Client: The target is an HTH araC/xylS-type domain-containing protein from Streptomyces.

Target sequence: MSSSARHSIEDYVDTTIAERPRVSDLARVAGLSPDYFTRVFRRTFGMPPREWIVRRRIQRAALLLDQADRSVAQVAAALGYTDSFLFSRQFKAVMGVAPQNYRSR

Starting nanobody: QVQLQESGGGLVQAGGSLRLSCAASGSISSSSNMGWYRQAPGKQREFVAISLSDGTIYAGSVKGRFTISRDNAKNTVYLQMNSLEPEDTAVYYCNVFQDNKKYWGQGTQVTVSA

The two are predicted to dock like this:
Amino acid sequence: MSSSARHSIEDYVDTTIAERPRVSDLARVAGLSPDYFTRVFRRTFGMPPREWIVRRRIQRAALLLDQADRSVAQVAAALGYTDSFLFSRQFKAVMGVAPQNYRSR
Amino acid sequence: QVQLQESGGGLVQAGGSLRLSCAASGSISSSSNMGWYRQAPGKQREFVAISLSDGTIYAGSVKGRFTISRDNAKNTVYLQMNSLEPEDTAVYYCNVFQDNKKYWGQGTQVTVSA
């Protein structure tokens, strides 16, 4: 995957992170068919597109928690989570600690 | 234990450039998150840029002007700040997250005069 296409995907996901970007939208940004995109994405990023999107969303959550003015619930809501247990589980899977423990560290 | 030493802050005229550095003592994994936050007087601390093992993320207000980079051999993260504006005036903090632990630097002042 070209450096330009990689940057375009990252920019698209960052601007739509709370709106749950779809794999098909990433493929369109890259100018590739959906099936080919998934293979090339895995070679480029080392993981499937859906996993990468979850990881990027959780990394964004960690950044918001470090800004100090939002609760865990507010951060989850800002990133489009309606299920706080799902947010906490995904956050722990990506970051290694629960969101409350990440904040207090 | 990781200790962080920031440098490169100072006074610069609008339109100018600065390069911030953050050197980490101790062992830093290439998979650690290293990044920058800033806090202006009377404002909340805000995210600027972060280097992840699988990419980079920038705040919208700095995208295209700031570039984060890492030198893993030196355990150092950099923030190249171009086209600086008075609104960029703040204390800039280095941050590392590794092995379920978070580390902060003491900050370096950046002042952009009109």

Consultant: Every structure here is computed, and every verdict on binding is a prediction from it, not a measurement.

Client: The first step changes the binder's I to Q at position 57 and N to E at position 100. What happens?

Consultant: The pair is predicted to be harmful, so the start remains the working design. In CDR2, Q57 gains a hydrogen bond to target R60 but loses isoleucine's contact with target L63, perhaps a poor trade. In CDR3, E100 still lies against target G96 and V97, adding a backbone hydrogen bond to target R105.

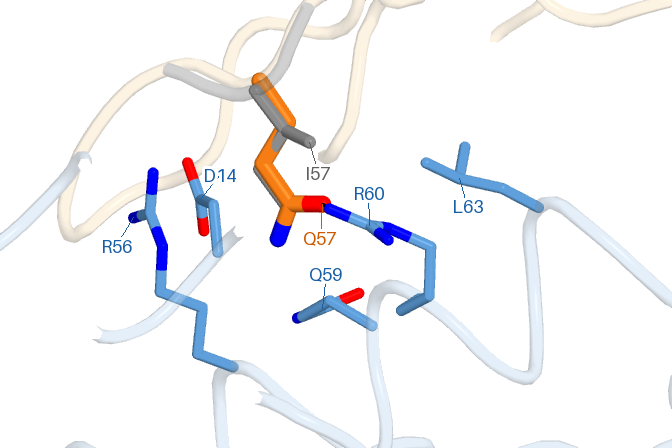
I to Q at position 57 near target R56, R60 and L63, with the old side chain gray, the new orange and the target blue. Here and below, any dashes link polar atoms that lie close in one sampled model; the text goes by what most predictions agree on, which may be fewer bonds.

Client: What about N to G at position 100 and K to M at position 102?

Consultant: That is predicted to be very harmful, and no reliable pose emerges. Binder K102 forms a salt bridge with target D66, which neutral methionine cannot replace, while glycine removes a side chain beside target G96 and V97. Either loss could matter.

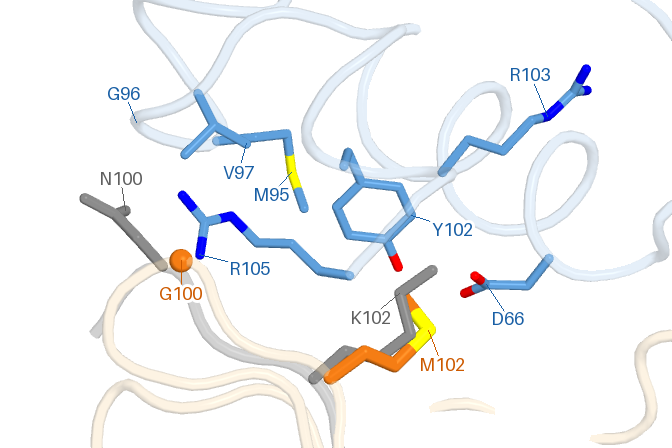
K to M at position 102 and N to G at position 100, overlaid on the earlier pose near target D66 and V97.

Client: And S to T at position 53 with I to F at position 57?

Consultant: These are also predicted to be very harmful, leaving the binder's placement uncertain. Binder S53 only grazes target R55, whereas I57 rests against target R56 and L63, where a rigid phenyl ring may fit poorly.

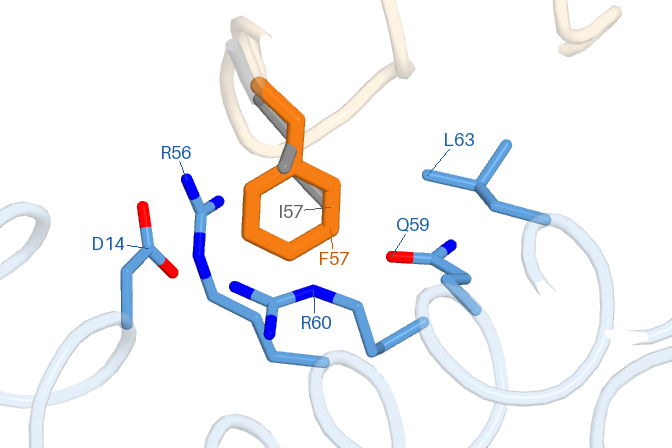
I to F at position 57, near target R56 and L63.

Client: How about F to I at position 97 and N to F at position 100?

Consultant: The step is predicted to be severely harmful, with no trustworthy structure to read. In CDR3, binder F97 lies against target M95 and Y102, so losing its ring may cost packing, though added bulk at 100 could also be responsible.

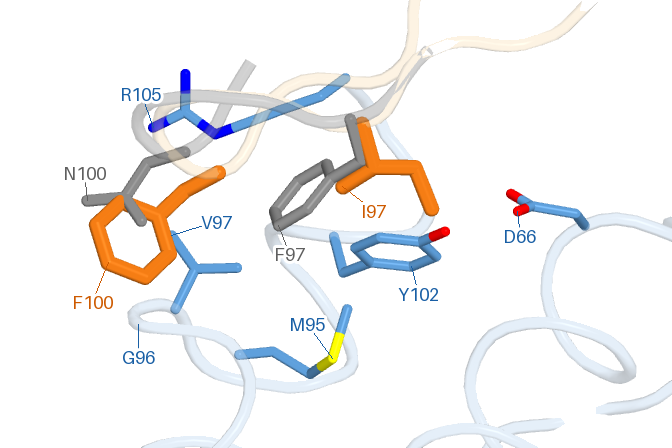
N to F at position 100 and F to I at position 97, overlaid on the earlier pose near target M95, V97 and Y102.

Client: What comes of L to F at position 52 and D to T at position 54?

Consultant: Together they are predicted to be helpful, and both enter the working design. Binder F52 reaches target L63 as well as Q59. T54 gives up aspartate's salt bridge with target R55 but hydrogen bonds with target W52, R56 and Q59, partly through backbone. These gains apparently outweigh that bridge and a lost bond from binder N33 to target Q59.

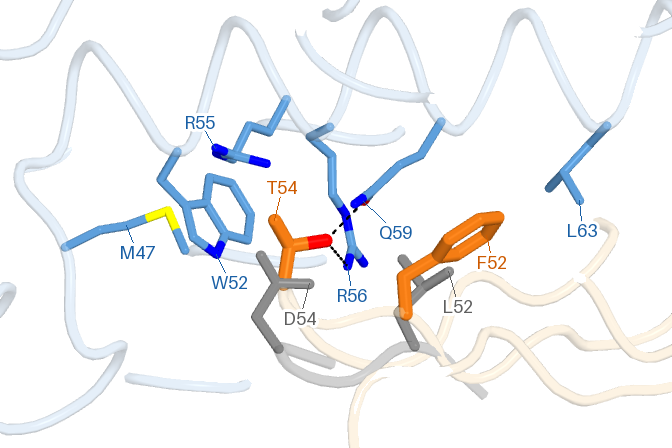
D to T at position 54 and L to F at position 52, near target W52, Q59 and L63.

Client: Next, Y to F at position 58 and F to W at position 97?

Consultant: This is predicted to be helpful, and both carry forward. Binder W97 still meets target M95 and Y102, extends to target V97 and R105, and hydrogen bonds to M95's backbone. Its larger ring and NH donor are the likelier cause, since neither residue at 58 touches the target steadily.

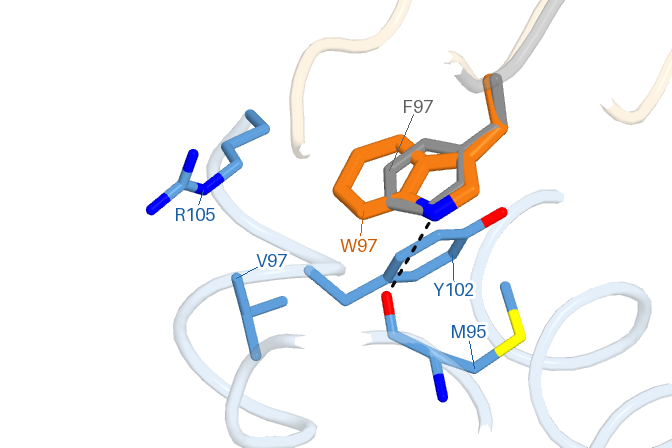
F to W at position 97, near target M95, V97, Y102 and R105.

Client: And G to L at position 55 with N to L at position 100?

Consultant: They are predicted to be very harmful, and the binder finds no dependable placement. Binder G55 hardly meets target R56, but its flexibility may serve the loop. Leucine at 100 also removes a polar amide beside target G96 and V97.

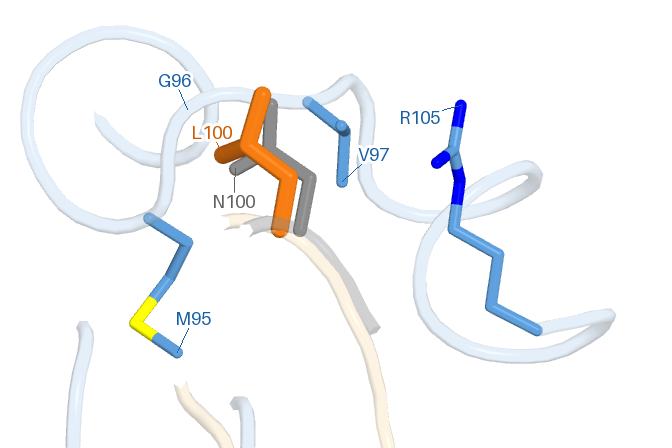
N to L at position 100, near target G96, V97 and R105.

Client: What about N to Q at position 100 and K to R at position 102?

Consultant: The combination is predicted to be helpful and joins the working design. Binder Q100 adds a hydrogen bond to the backbone of target G96, plausibly through its longer reach. R102 keeps the salt bridge with target D66 but stops packing against target D66 and R105. Binder framework residues Q44, R45 and F47 also lose contacts.

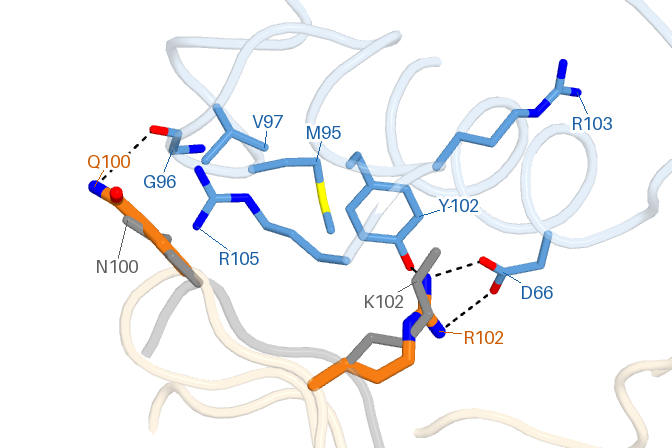
K to R at position 102 and N to Q at position 100, near target D66, G96 and Y102.

Client: How do F to T at position 52 and T to N at position 54 fare?

Consultant: They are predicted to be very harmful, with no convincing pose. The binder loses its ring against target Q59 and L63, and asparagine may not reproduce threonine's hydrogen bonds along that helix.

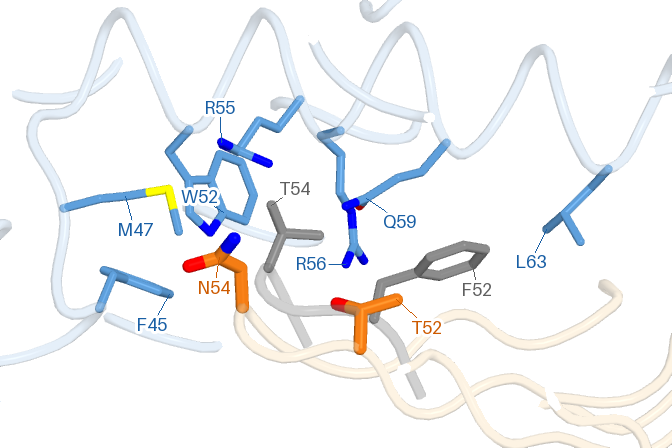
T to N at position 54 and F to T at position 52, overlaid on the earlier pose near target W52, Q59 and L63.

Client: And S to Q at position 53 with T to W at position 54?

Consultant: That is predicted to be severely harmful. Binder Q53 loses serine's hydrogen bond to target Q59. W54 lies against target F45, G46 and M47, abandoning target R56 and Q59, which suggests it is too large for threonine's site.

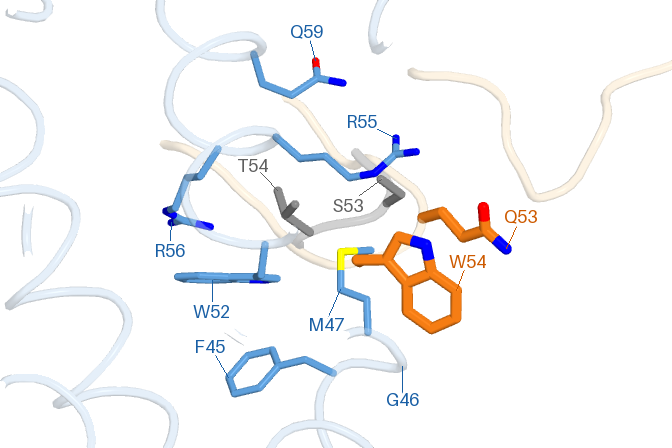
T to W at position 54 and S to Q at position 53, near target F45, M47 and Q59.

Client: What of S to D at position 53 and T to L at position 54?

Consultant: This pair is predicted to be very harmful too. Binder D53 gains a salt bridge with target R55, but L54 loses threonine's hydrogen bonds, and binder W97 loses its bond to target M95. The new charge pair apparently cannot compensate.

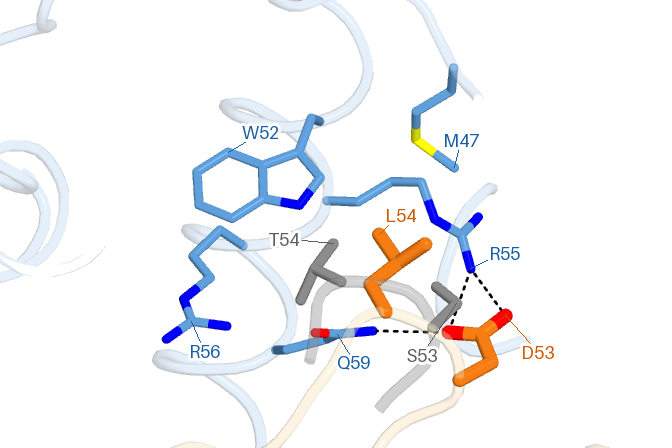
T to L at position 54 and S to D at position 53, near target R55 and Q59.

Client: Then F to Y at position 52 and T to A at position 54?

Consultant: Again, the step is predicted to be very harmful. Binder Y52 hydrogen bonds to target R56 but leaves target L63, while A54 retains only target M47 and W52. Both may loosen the hold on the helix.

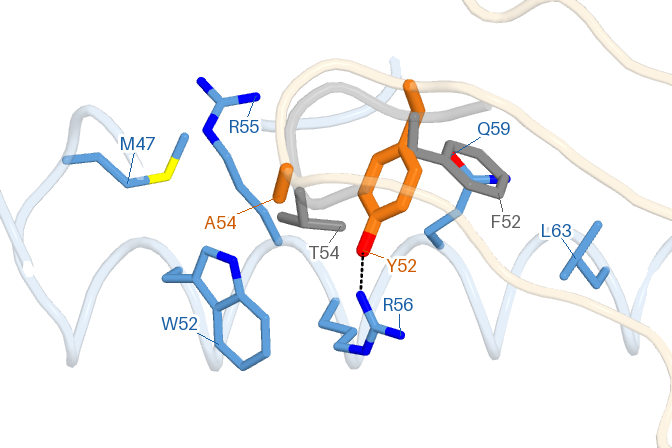
T to A at position 54 and F to Y at position 52, near target W52, R56 and L63.

Client: How about S to L at position 53 and R to K at position 102?

Consultant: These are predicted to be harmful. Binder K102 keeps the salt bridge and regains packing against target D66 and R105. L53 has no hydroxyl to bond with target Q59, which may contribute to the setback.

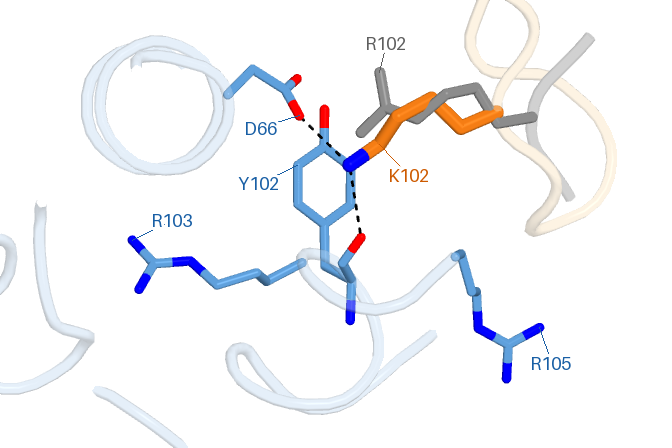
R to K at position 102, near target D66, Y102 and R105.

Client: And I to Y at position 50 with R to K at position 102?

Consultant: This pairing is predicted to be helpful, and the working design takes both. K102 makes the same contacts as in the previous step, and Y50, like isoleucine, rests on target L63. Binder Y37 trades its hydrogen bond with target D66 for packing on target L63 and a bond to its backbone. Fuller coverage of that leucine may explain the gain, although binder S53 loses its bond to target Q59.

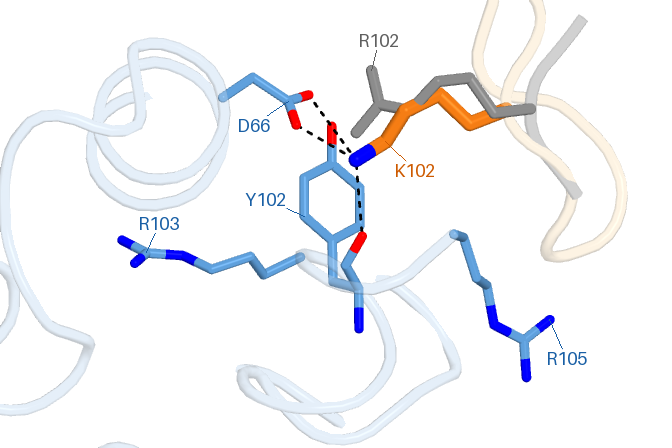
R to K at position 102, beside target D66, Y102 and R105.

Client: What about F to P at position 58 and W to L at position 97?

Consultant: That is predicted to be harmful. Of tryptophan's partners, binder L97 keeps only target Y102, probably covering too little surface. P58 scarcely reaches the target, though proline could distort the neighboring backbone.

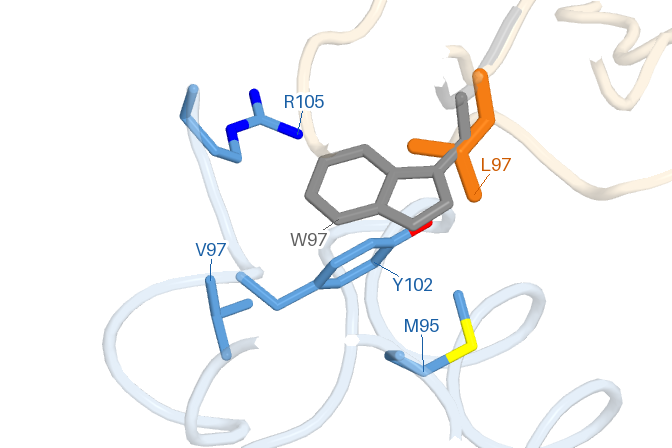
W to L at position 97, near target M95, V97 and Y102.

Client: And T to F at position 54 with I to H at position 57?

Consultant: The pair is predicted to be harmless, about level with the working design, which stays as it is. Binder F54 packs against the same residues as threonine but loses backbone bonds with target W52 and R56. H57 preserves isoleucine's packing and adds hydrogen bonds to target Q59 and R60, possibly compensating.

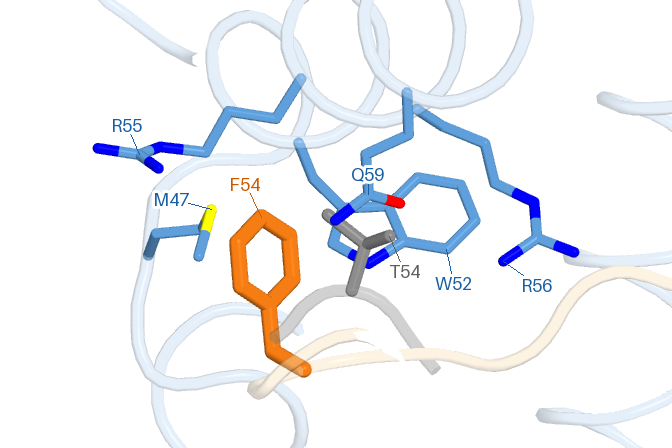
T to F at position 54, near target M47, W52, R55 and Q59.

Client: What about T to S at position 54 and G to D at position 55?

Consultant: They are predicted to be very harmful. Binder S54 holds none of threonine's contacts steadily. D55 meets target W52 and forms a salt bridge with target R56, but sits near target E10, whose like charge may repel it.

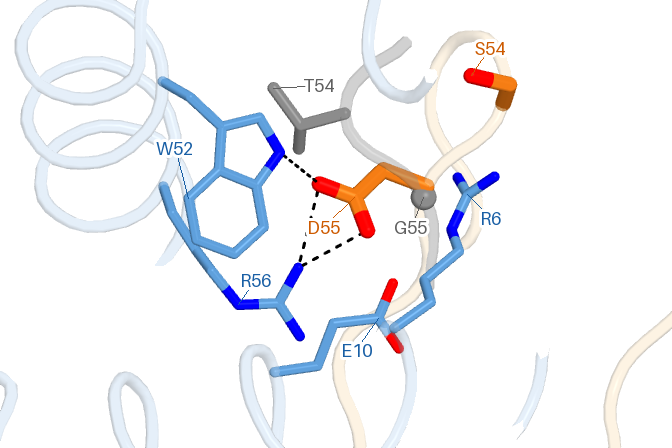
T to S at position 54 and G to D at position 55, with the old binder overlaid on the new pose near target E10, W52 and R56.

Client: Which design is best overall?

Consultant: The working design formed when Y50 arrives, predicted to be far better than the start.

Final sequence: QVQLQESGGGLVQAGGSLRLSCAASGSISSSSNMGWYRQAPGKQREFVAYSFSTGTIFAGSVKGRFTISRDNAKNTVYLQMNSLEPEDTAVYYCNVWQDQKKYWGQGTQVTVSA

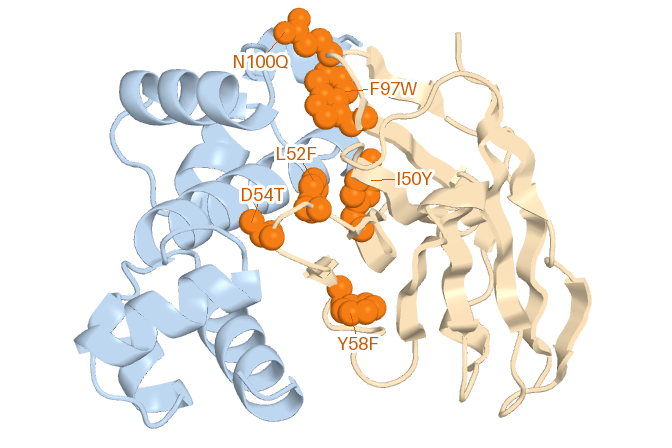
The final complex, with the target pale blue, the binder pale orange and side chains differing from the start as orange spheres.

Client: So what does this target want from a binder?

Consultant: The predictions favor covering target L63 with binder Y37, F47, Y50, F52 and I57, all aromatic or hydrophobic. At binder 54 they favor threonine, which combines packing and hydrogen bonding along the helix, though phenylalanine is tolerated alongside H57. In CDR3 they favor a broad tryptophan at 97, a glutamine amide at 100 beside target G96, and a positive charge at 102 facing target D66.

They disfavor aliphatic residues at binder 97, residues without an amide at 100, and replacing binder S53 or G55, even for a new salt bridge. Since every step pairs its changes, these preferences for single positions remain inferences.